Fitting a nanobody to a Flavobacterium T9SS type B sorting domain

The chemical problem at this site is to cover a water-repelling patch while accommodating charges of both signs around it. The target, a T9SS type B sorting domain-containing protein from Flavobacterium, presents aromatic side chains, lysines and a glutamate on its strands, beside a loop with accessible backbone. Every structure and binding effect described here comes from computation, not measurement.

Target sequence: MLIIRITVYDNKGCATVTIPVTVINYPNYFTPNGDDHNEFWNIGDLEKDPNAKNYIFDRYGKLLKQIKPSRSSGWDGTMNAQQLPSTDYWFTVTYTENGEIKEFKAHFSLKR

Starting nanobody (VHH) sequence: EVQLVESGGGLVQAGGSLRLSCVASGIISRYGVMAWYRQPPGNERDWVATILRKNKNYADSVKGRFTVSRDNAKNTLYLQMNSLEPEDTATYYCWDTDNDIWGQGTLVTVSS

The predicted pose of the binder on its target:
Amino acid sequence: MLIIRITVYDNKGCATVTIPVTVINYPNYFTPNGDDHNEFWNIGDLEKDPNAKNYIFDRYGKLLKQIKPSRSSGWDGTMNAQQLPSTDYWFTVTYTENGEIKEFKAHFSLKR
Amino acid sequence: EVQLVESGGGLVQAGGSLRLSCVASGIISRYGVMAWYRQPPGNERDWVATILRKNKNYADSVKGRFTVSRDNAKNTLYLQMNSLEPEDTATYYCWDTDNDIWGQGTLVTVSS
Repeated sequence: MLIIRITVYDNKGCATVTIPVTVINYPNYFTPNGDDHNEFWNIGDLEKDPNAKNYIFDRYGKLLKQIKPSRSSGWDGTMNAQQLPSTDYWFTVTYTENGEIKEFKAHFSLKR
Repeated sequence: EVQLVESGGGLVQAGGSLRLSCVASGIISRYGVMAWYRQPPGNERDWVATILRKNKNYADSVKGRFTVSRDNAKNTLYLQMNSLEPEDTATYYCWDTDNDIWGQGTLVTVSS
């Protein structure tokens, strides 16, 4: 997880406000095909947030999996022991920043 | 320790409306995913609706007719069901995904 600071300046070059911006890295695909490469999908950047939760949805908004952010484990592309199709999936990760609950949403691809 | 109790089910004529409630007896996930599922007689439990904070998603079969909502002050999840059809006959369950608990269900019967 990268926290960058954006400083907004007026037209005279004087700083007026500095805003912290959280940048979350995540894989945009994975390949659960049994070759020991990219077999699982997760977000490693938030592993150290004990309250962070990662929710994975199909394109309709049905929850497929709830996982904890981790660099060492993740979603294997199954639901109820059945392999799901090679298509896009969406996630929302919730995390705590400065005592507030924040969320980040994006999508990724399962490729077989 | 946390228990969910659904209520508001009953017998209703096609075209009618019902509002289901799911009341928690303890601390529930106020910022996590909660969902409604339904189990028609003799069938598997089917997804109906998902809510995460302000984001709401619905199965195609109920989209436009059902509305999910959450009142965090009352620890209550709601499902407003309008324009009910006989195919909506089922036992309706709420699910708190973070605590992995289900309610006992409330039966909805829609007569033609």

Residues are numbered sequentially along each chain, not by an antibody scheme. Each mutant is built from, and compared with, the best design so far, called the incumbent. All edits are in the binder.

1. Y58M with D98M is predicted to render the binder far less potent at binding the target. In the starting design, CDR3 Asp98 forms a salt bridge with target Lys53 and a hydrogen bond with target Tyr55, while CDR2 Tyr58 only grazes target Tyr60. The mutant has no reliable placement on the target. Methionine cannot replace a carboxylate's polar bonds, making position 98 the likelier cause.

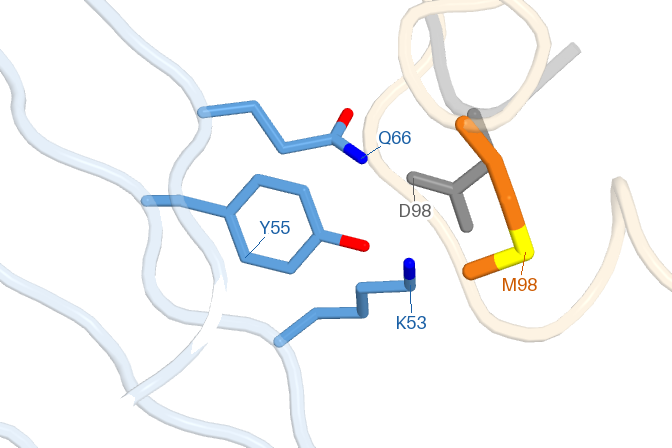
D98M beside target Lys53, Tyr55 and Gln66, with the old side chain gray, the new one orange and target residues blue, as in all close-ups. Here and below, any dashes link polar atoms that lie close in one sampled model; only those that persist from model to model count as bonds in the text.

2. Mutant: Y58L with D98Q; predicted classification: affinity-reducing. The same positions change, and the binding mode is again uncertain. Glutamine can hydrogen-bond but offers target Lys53 no countercharge. Polarity alone may be insufficient at position 98, although Leu58 could share the blame.

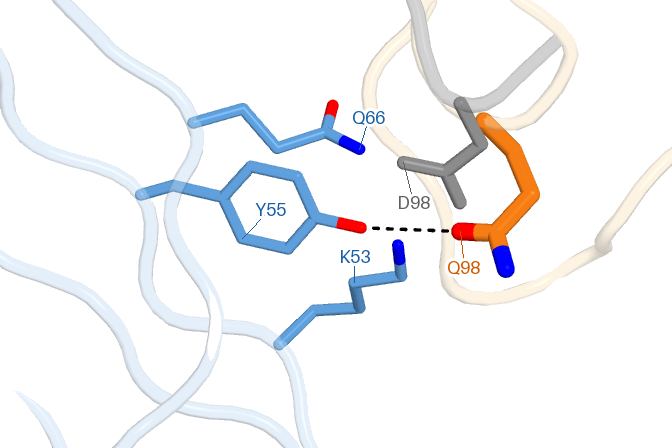
D98Q with target Lys53, Tyr55 and Gln66.

3. If the binder is edited by G32S, N55D and N57F, it is expected to bind much less strongly. In CDR2, Asn55 hydrogen-bonds to target Glu103 and Lys105, and Asn57 rests against target Gly61. CDR1 Gly32 brushes target Tyr55. No dependable complex emerges, so explanations are inferences: aspartate loses the amide's hydrogen-bond donor and may repel the glutamate, while phenylalanine may crowd the target loop.

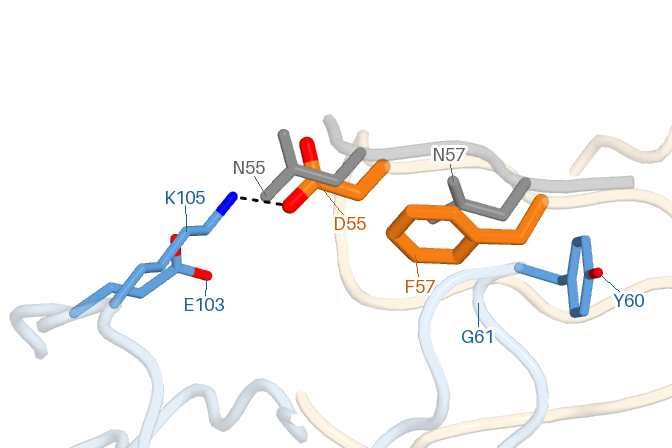
N55D and N57F with target Tyr60, Gly61, Glu103 and Lys105.

4. Carrying V33Y and N55Y, the binder is predicted to attach far less firmly. CDR1 Val33 nestles against target Tyr55, Phe57 and Leu63, where a tyrosine ring may not fit. The other edit removes the compact amide bridging target Glu103 and Lys105. The mutant's orientation is unresolved, and either edit could be responsible.

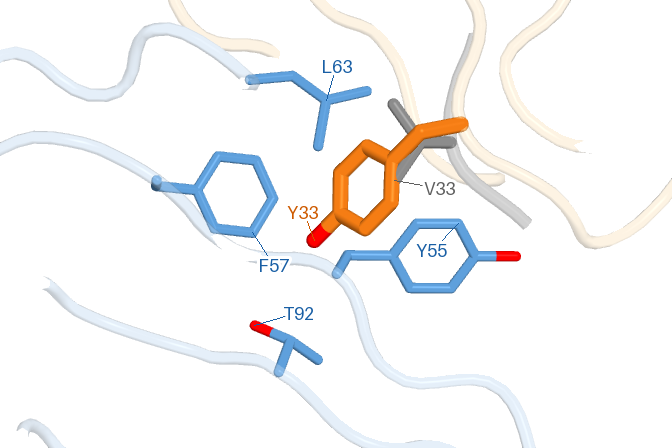
V33Y with target Tyr55, Phe57, Leu63 and Thr92.

5. Y31S, V33W and N55E render the binder much less potent in the prediction. Serine removes the CDR1 ring lying against target Ile101, tryptophan puts still more bulk in the valine's place, and glutamate brings negative charge toward target Glu103. Crowding and repulsion are both plausible, but there is no trustworthy arrangement to inspect.

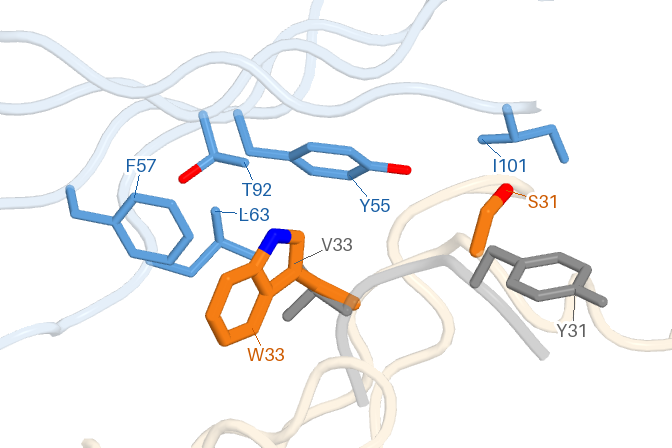
V33W and Y31S with target Tyr55, Phe57, Leu63, Thr92 and Ile101.

6. Mutant: S29T with T50L; predicted classification: affinity-enhancing. CDR2 Thr50 hydrogen-bonds to the backbone of target Gly61; Leu50 instead settles against target Phe57, Lys62 and Leu63. Binder Asn57 takes over the backbone bond, while binder Val33 loses contact with target Phe57 and framework Trp47 with target Tyr60. CDR1 position 29 goes from no steady contact to a glancing one with target Lys53. Covering nonpolar surface while keeping the backbone satisfied probably explains the gain, though neither edit is tested alone. This mutant becomes the incumbent.

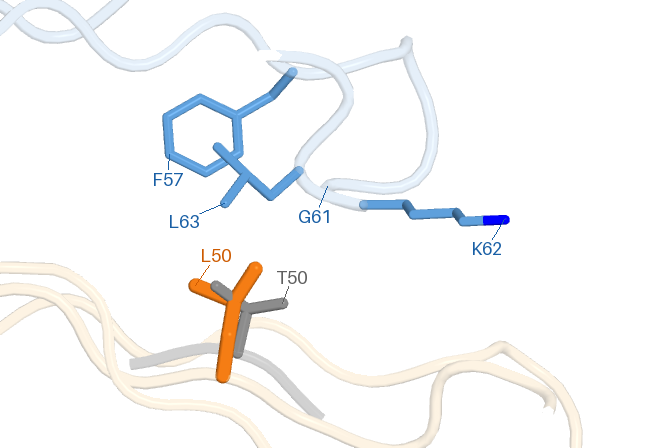
T50L with target Phe57, Gly61, Lys62 and Leu63.

7. If the incumbent is edited by Y31F, N57H and D98K, it is expected to bind far less strongly. Phenylalanine keeps the ring that meets target Ile101, but histidine replaces the amide now bonded to target Gly61. Lysine reverses the charge of binder Asp98, which pairs with target Lys53 and here hydrogen-bonds to target Tyr55 and Gln66. The mutant finds no convincing fit, plausibly because like charges now face each other.

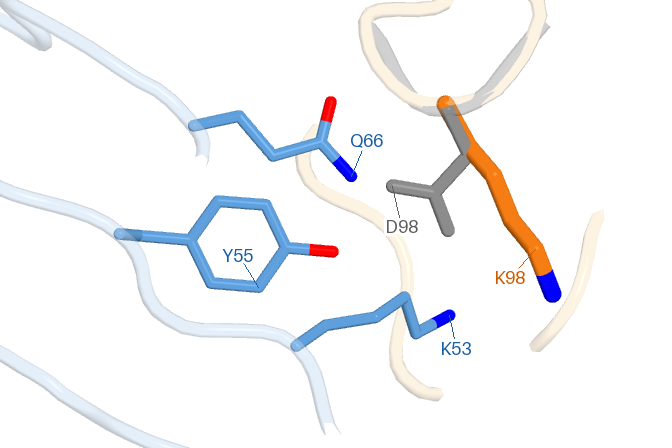
D98K, laid onto the earlier design's pose, with target Lys53, Tyr55 and Gln66.

8. Carrying Y31Q, W95Y and T97G, the binder is predicted to attach more firmly. Gln31 only skims target Ile101, where tyrosine made fuller contact. In CDR3, Tyr95 is as marginal against target Leu63 as the incumbent's tryptophan, and Gly97 trades threonine's contact with that leucine for light touches on it and target Gln66. Binder Trp47 regains target Tyr60, and binder Asp98 lies closer against target Tyr55 but loses its bond to target Gln66. The edited residues' contacts do not explain the gain; less bulk may let their neighbours seat better. All three edits enter the new incumbent.

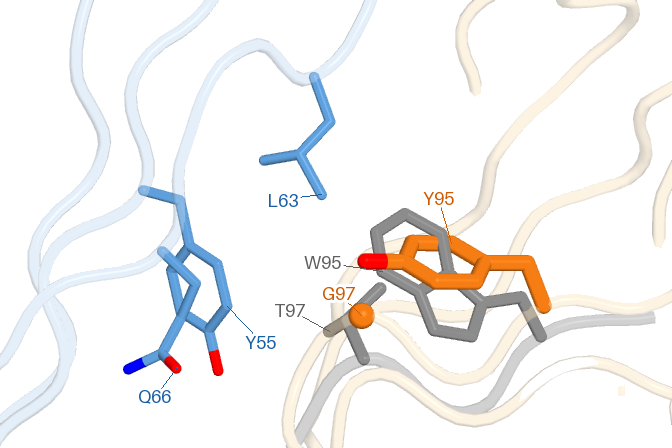
T97G and W95Y with target Tyr55, Leu63 and Gln66.

9. L52Y with Y95W is predicted to render the binder far less potent. CDR2 Leu52 fits against target Tyr55, Phe57 and Thr92, whereas binder position 95 hardly reaches target Leu63. The mutant has no well-defined binding mode. Since earlier designs accommodate Trp95, suspicion falls mainly on the long, rigid tyrosine replacing the leucine.

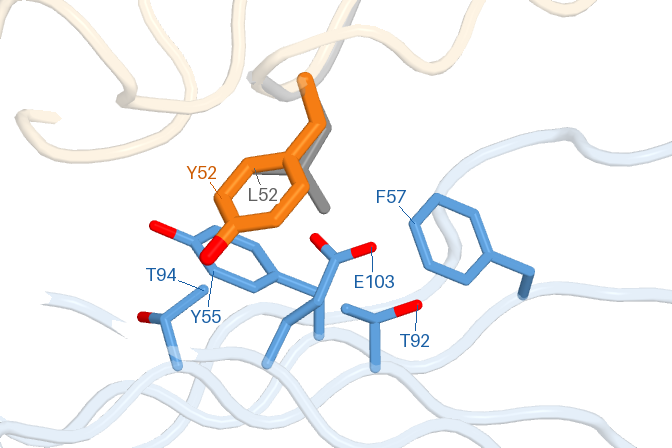
L52Y, laid onto the earlier design's pose, with target Tyr55, Phe57, Thr92, Thr94 and Glu103.

10. Mutant: L50Y, Y58F and G97R; predicted classification: strongly affinity-reducing. No credible complex results. Removing the hydroxyl from peripheral binder Tyr58 seems the mildest change. A ring at position 50 may overfill the space beside target Phe57 and Leu63, and arginine at 97 adds bulk and positive charge next to the aspartate that engages target Lys53.

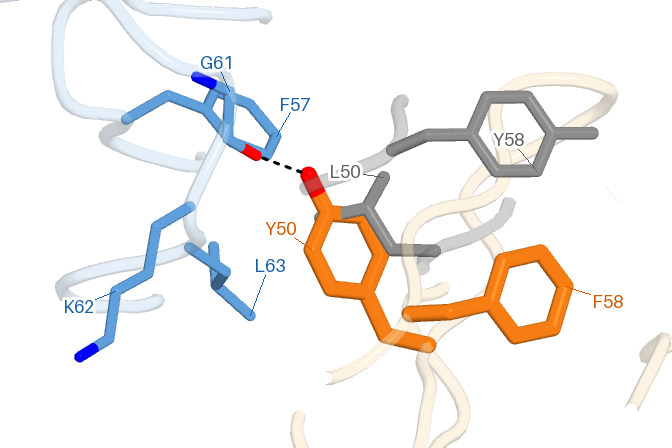
L50Y and Y58F with target Phe57, Gly61, Lys62 and Leu63.

11. If the incumbent is edited by L50F, L52V and N55Y, it is expected to bind much less strongly. Both leucines touching target Phe57 change, one growing and one shrinking, and the amide serving target Glu103 and Lys105 disappears. The mutant's placement is uncertain. Positions 50 and 52 remain hydrophobic, so shape may matter there, but N55Y confounds that reading.

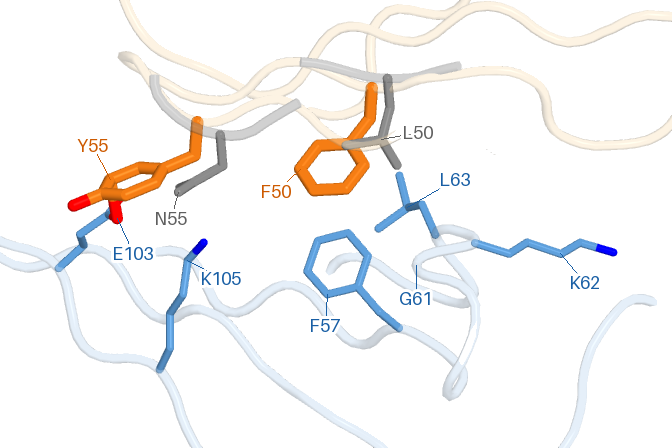
L50F and N55Y with target Phe57, Gly61, Lys62, Leu63, Glu103 and Lys105.

12. Carrying G32S, R53W and N55Y, the binder is predicted to attach far less firmly. CDR2 Arg53 lies along target Glu103 and forms a salt bridge with it, which tryptophan cannot do. With binder Asn55 also replaced, the glutamate loses both its original partners, and serine adds a side chain near target Tyr55. These changes could explain why the mutant cannot be positioned reliably.

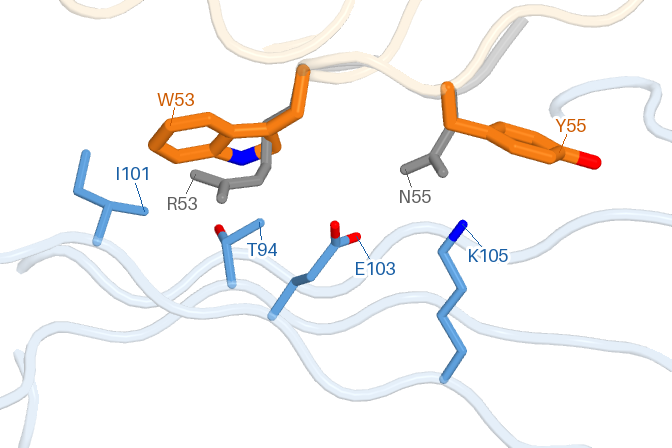
R53W and N55Y with target Thr94, Ile101, Glu103 and Lys105.

13. L50S with R53N renders the binder much less potent, according to the prediction. Serine is too small and polar to cover target Phe57 and Leu63 as leucine does, and asparagine lacks arginine's reach and charge toward target Glu103. No stable orientation is identified. The starting design manages with threonine at 50, so the missing salt bridge may matter considerably.

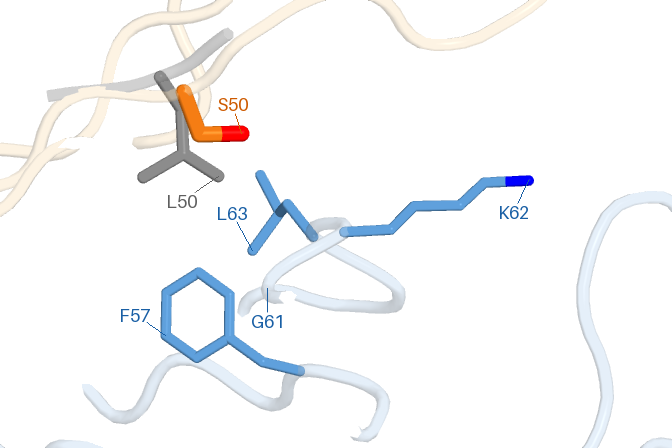
L50S with target Phe57, Gly61, Lys62 and Leu63.

14. Mutant: G32S with L52G; predicted classification: strongly affinity-reducing. Glycine removes the whole side chain that meets target Tyr55, Phe57 and Thr92, presumably leaving a gap, and the modelled complex is unreliable. Serine at binder position 32 again appears only alongside a drastic edit, so its own effect remains unknown.

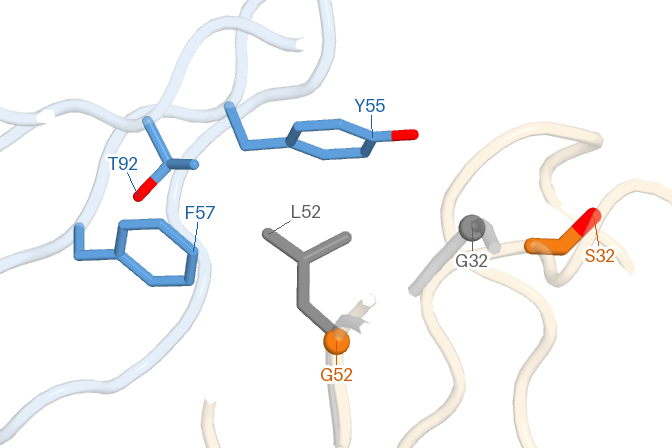
L52G and G32S, laid onto the earlier design's pose, with target Tyr55, Phe57 and Thr92.

15. If the incumbent is edited by R53F, N55Y and Y58I, it is expected to bind far less strongly. Here the new contacts can be read. Binder Phe53 still leans on target Glu103, but without a salt bridge. Binder Tyr55 touches target Glu103 and Lys105 yet hydrogen-bonds only to the glutamate. Binder Ile58 grazes target Tyr60 as before, while binder Trp47 loses contact with it. Aromatic contact appears a poor substitute for polar bonds to these charged residues.

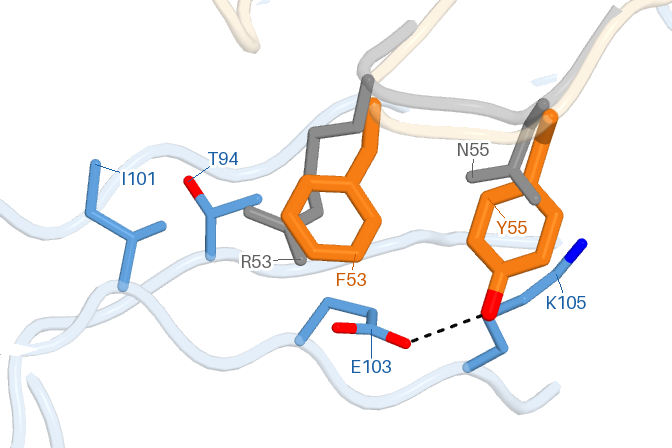
N55Y and R53F with target Thr94, Ile101, Glu103 and Lys105.

16. Carrying L52I, G97I and D98S, the binder is predicted to attach much less firmly. Isoleucine keeps leucine's size at 52 but branches nearer the backbone, possibly spoiling the fit against target Tyr55 and Phe57. Ile97 adds bulk near target Leu63, and Ser98 cannot balance the charge of target Lys53. With no dependable structure, these effects cannot be separated.

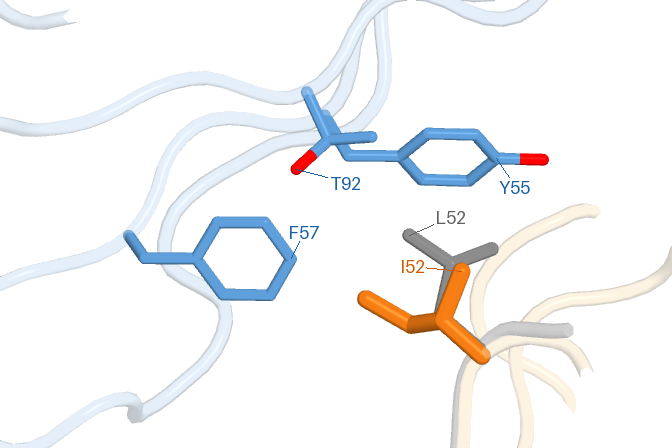
L52I, laid onto the earlier design's pose, with target Tyr55, Phe57 and Thr92.

17. V33E, N57I and Y95R are predicted to render the binder far less potent. Glutamate replaces a nonpolar contact with target Tyr55 and Leu63, arginine brings another charge near that leucine, and the isoleucine side chain cannot hydrogen-bond to target Gly61. The binding mode is undetermined; the cost of stripping water from charged groups is a plausible contributor.

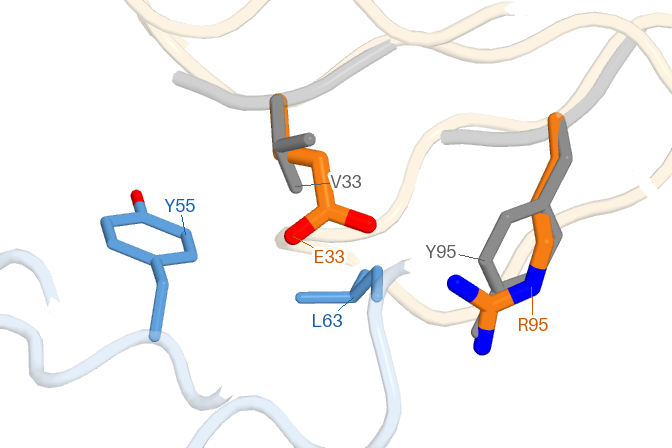
V33E and Y95R, laid onto the earlier design's pose, with target Tyr55 and Leu63.

The best design overall is mutant 8, carrying S29T, Y31Q, T50L, W95Y and T97G. It is predicted to bind far better than the starting nanobody, with moderate confidence in the modelled interface.

Final sequence: EVQLVESGGGLVQAGGSLRLSCVASGIITRQGVMAWYRQPPGNERDWVALILRKNKNYADSVKGRFTVSRDNAKNTLYLQMNSLEPEDTATYYCYDGDNDIWGQGTLVTVSS

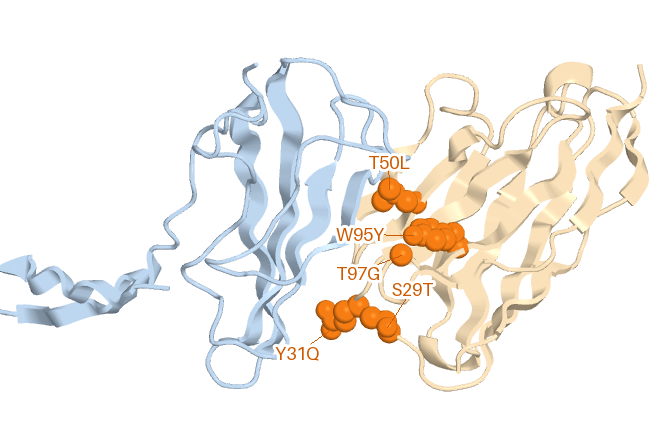
The final complex, with the target pale blue, the binder pale orange and side chains that differ from the start as orange spheres.

The predictions favor a closely fitted aliphatic centre with matched polar groups around it. Binder Val33, Leu50 and Leu52 together cover target Tyr55, Phe57 and Leu63, while framework Trp47 lies along the target loop from Tyr60 to Lys62. Around them, the preferred binder residues are a negative Asp98 for target Lys53 and Tyr55, a positive Arg53 for target Glu103, an amide at 55 for target Glu103 and Lys105, and an amide at 57 for the backbone of target Gly61. Smaller side chains at binder positions 31, 95 and 97 are favored as a set.

Because every mutant combines edits, these preferences are inferences. They argue against aromatic rings at binder positions 33, 50 and 52, shrinking or reshaping the two leucines, placing charges against the nonpolar patch, and giving up either salt bridge or the flanking asparagines.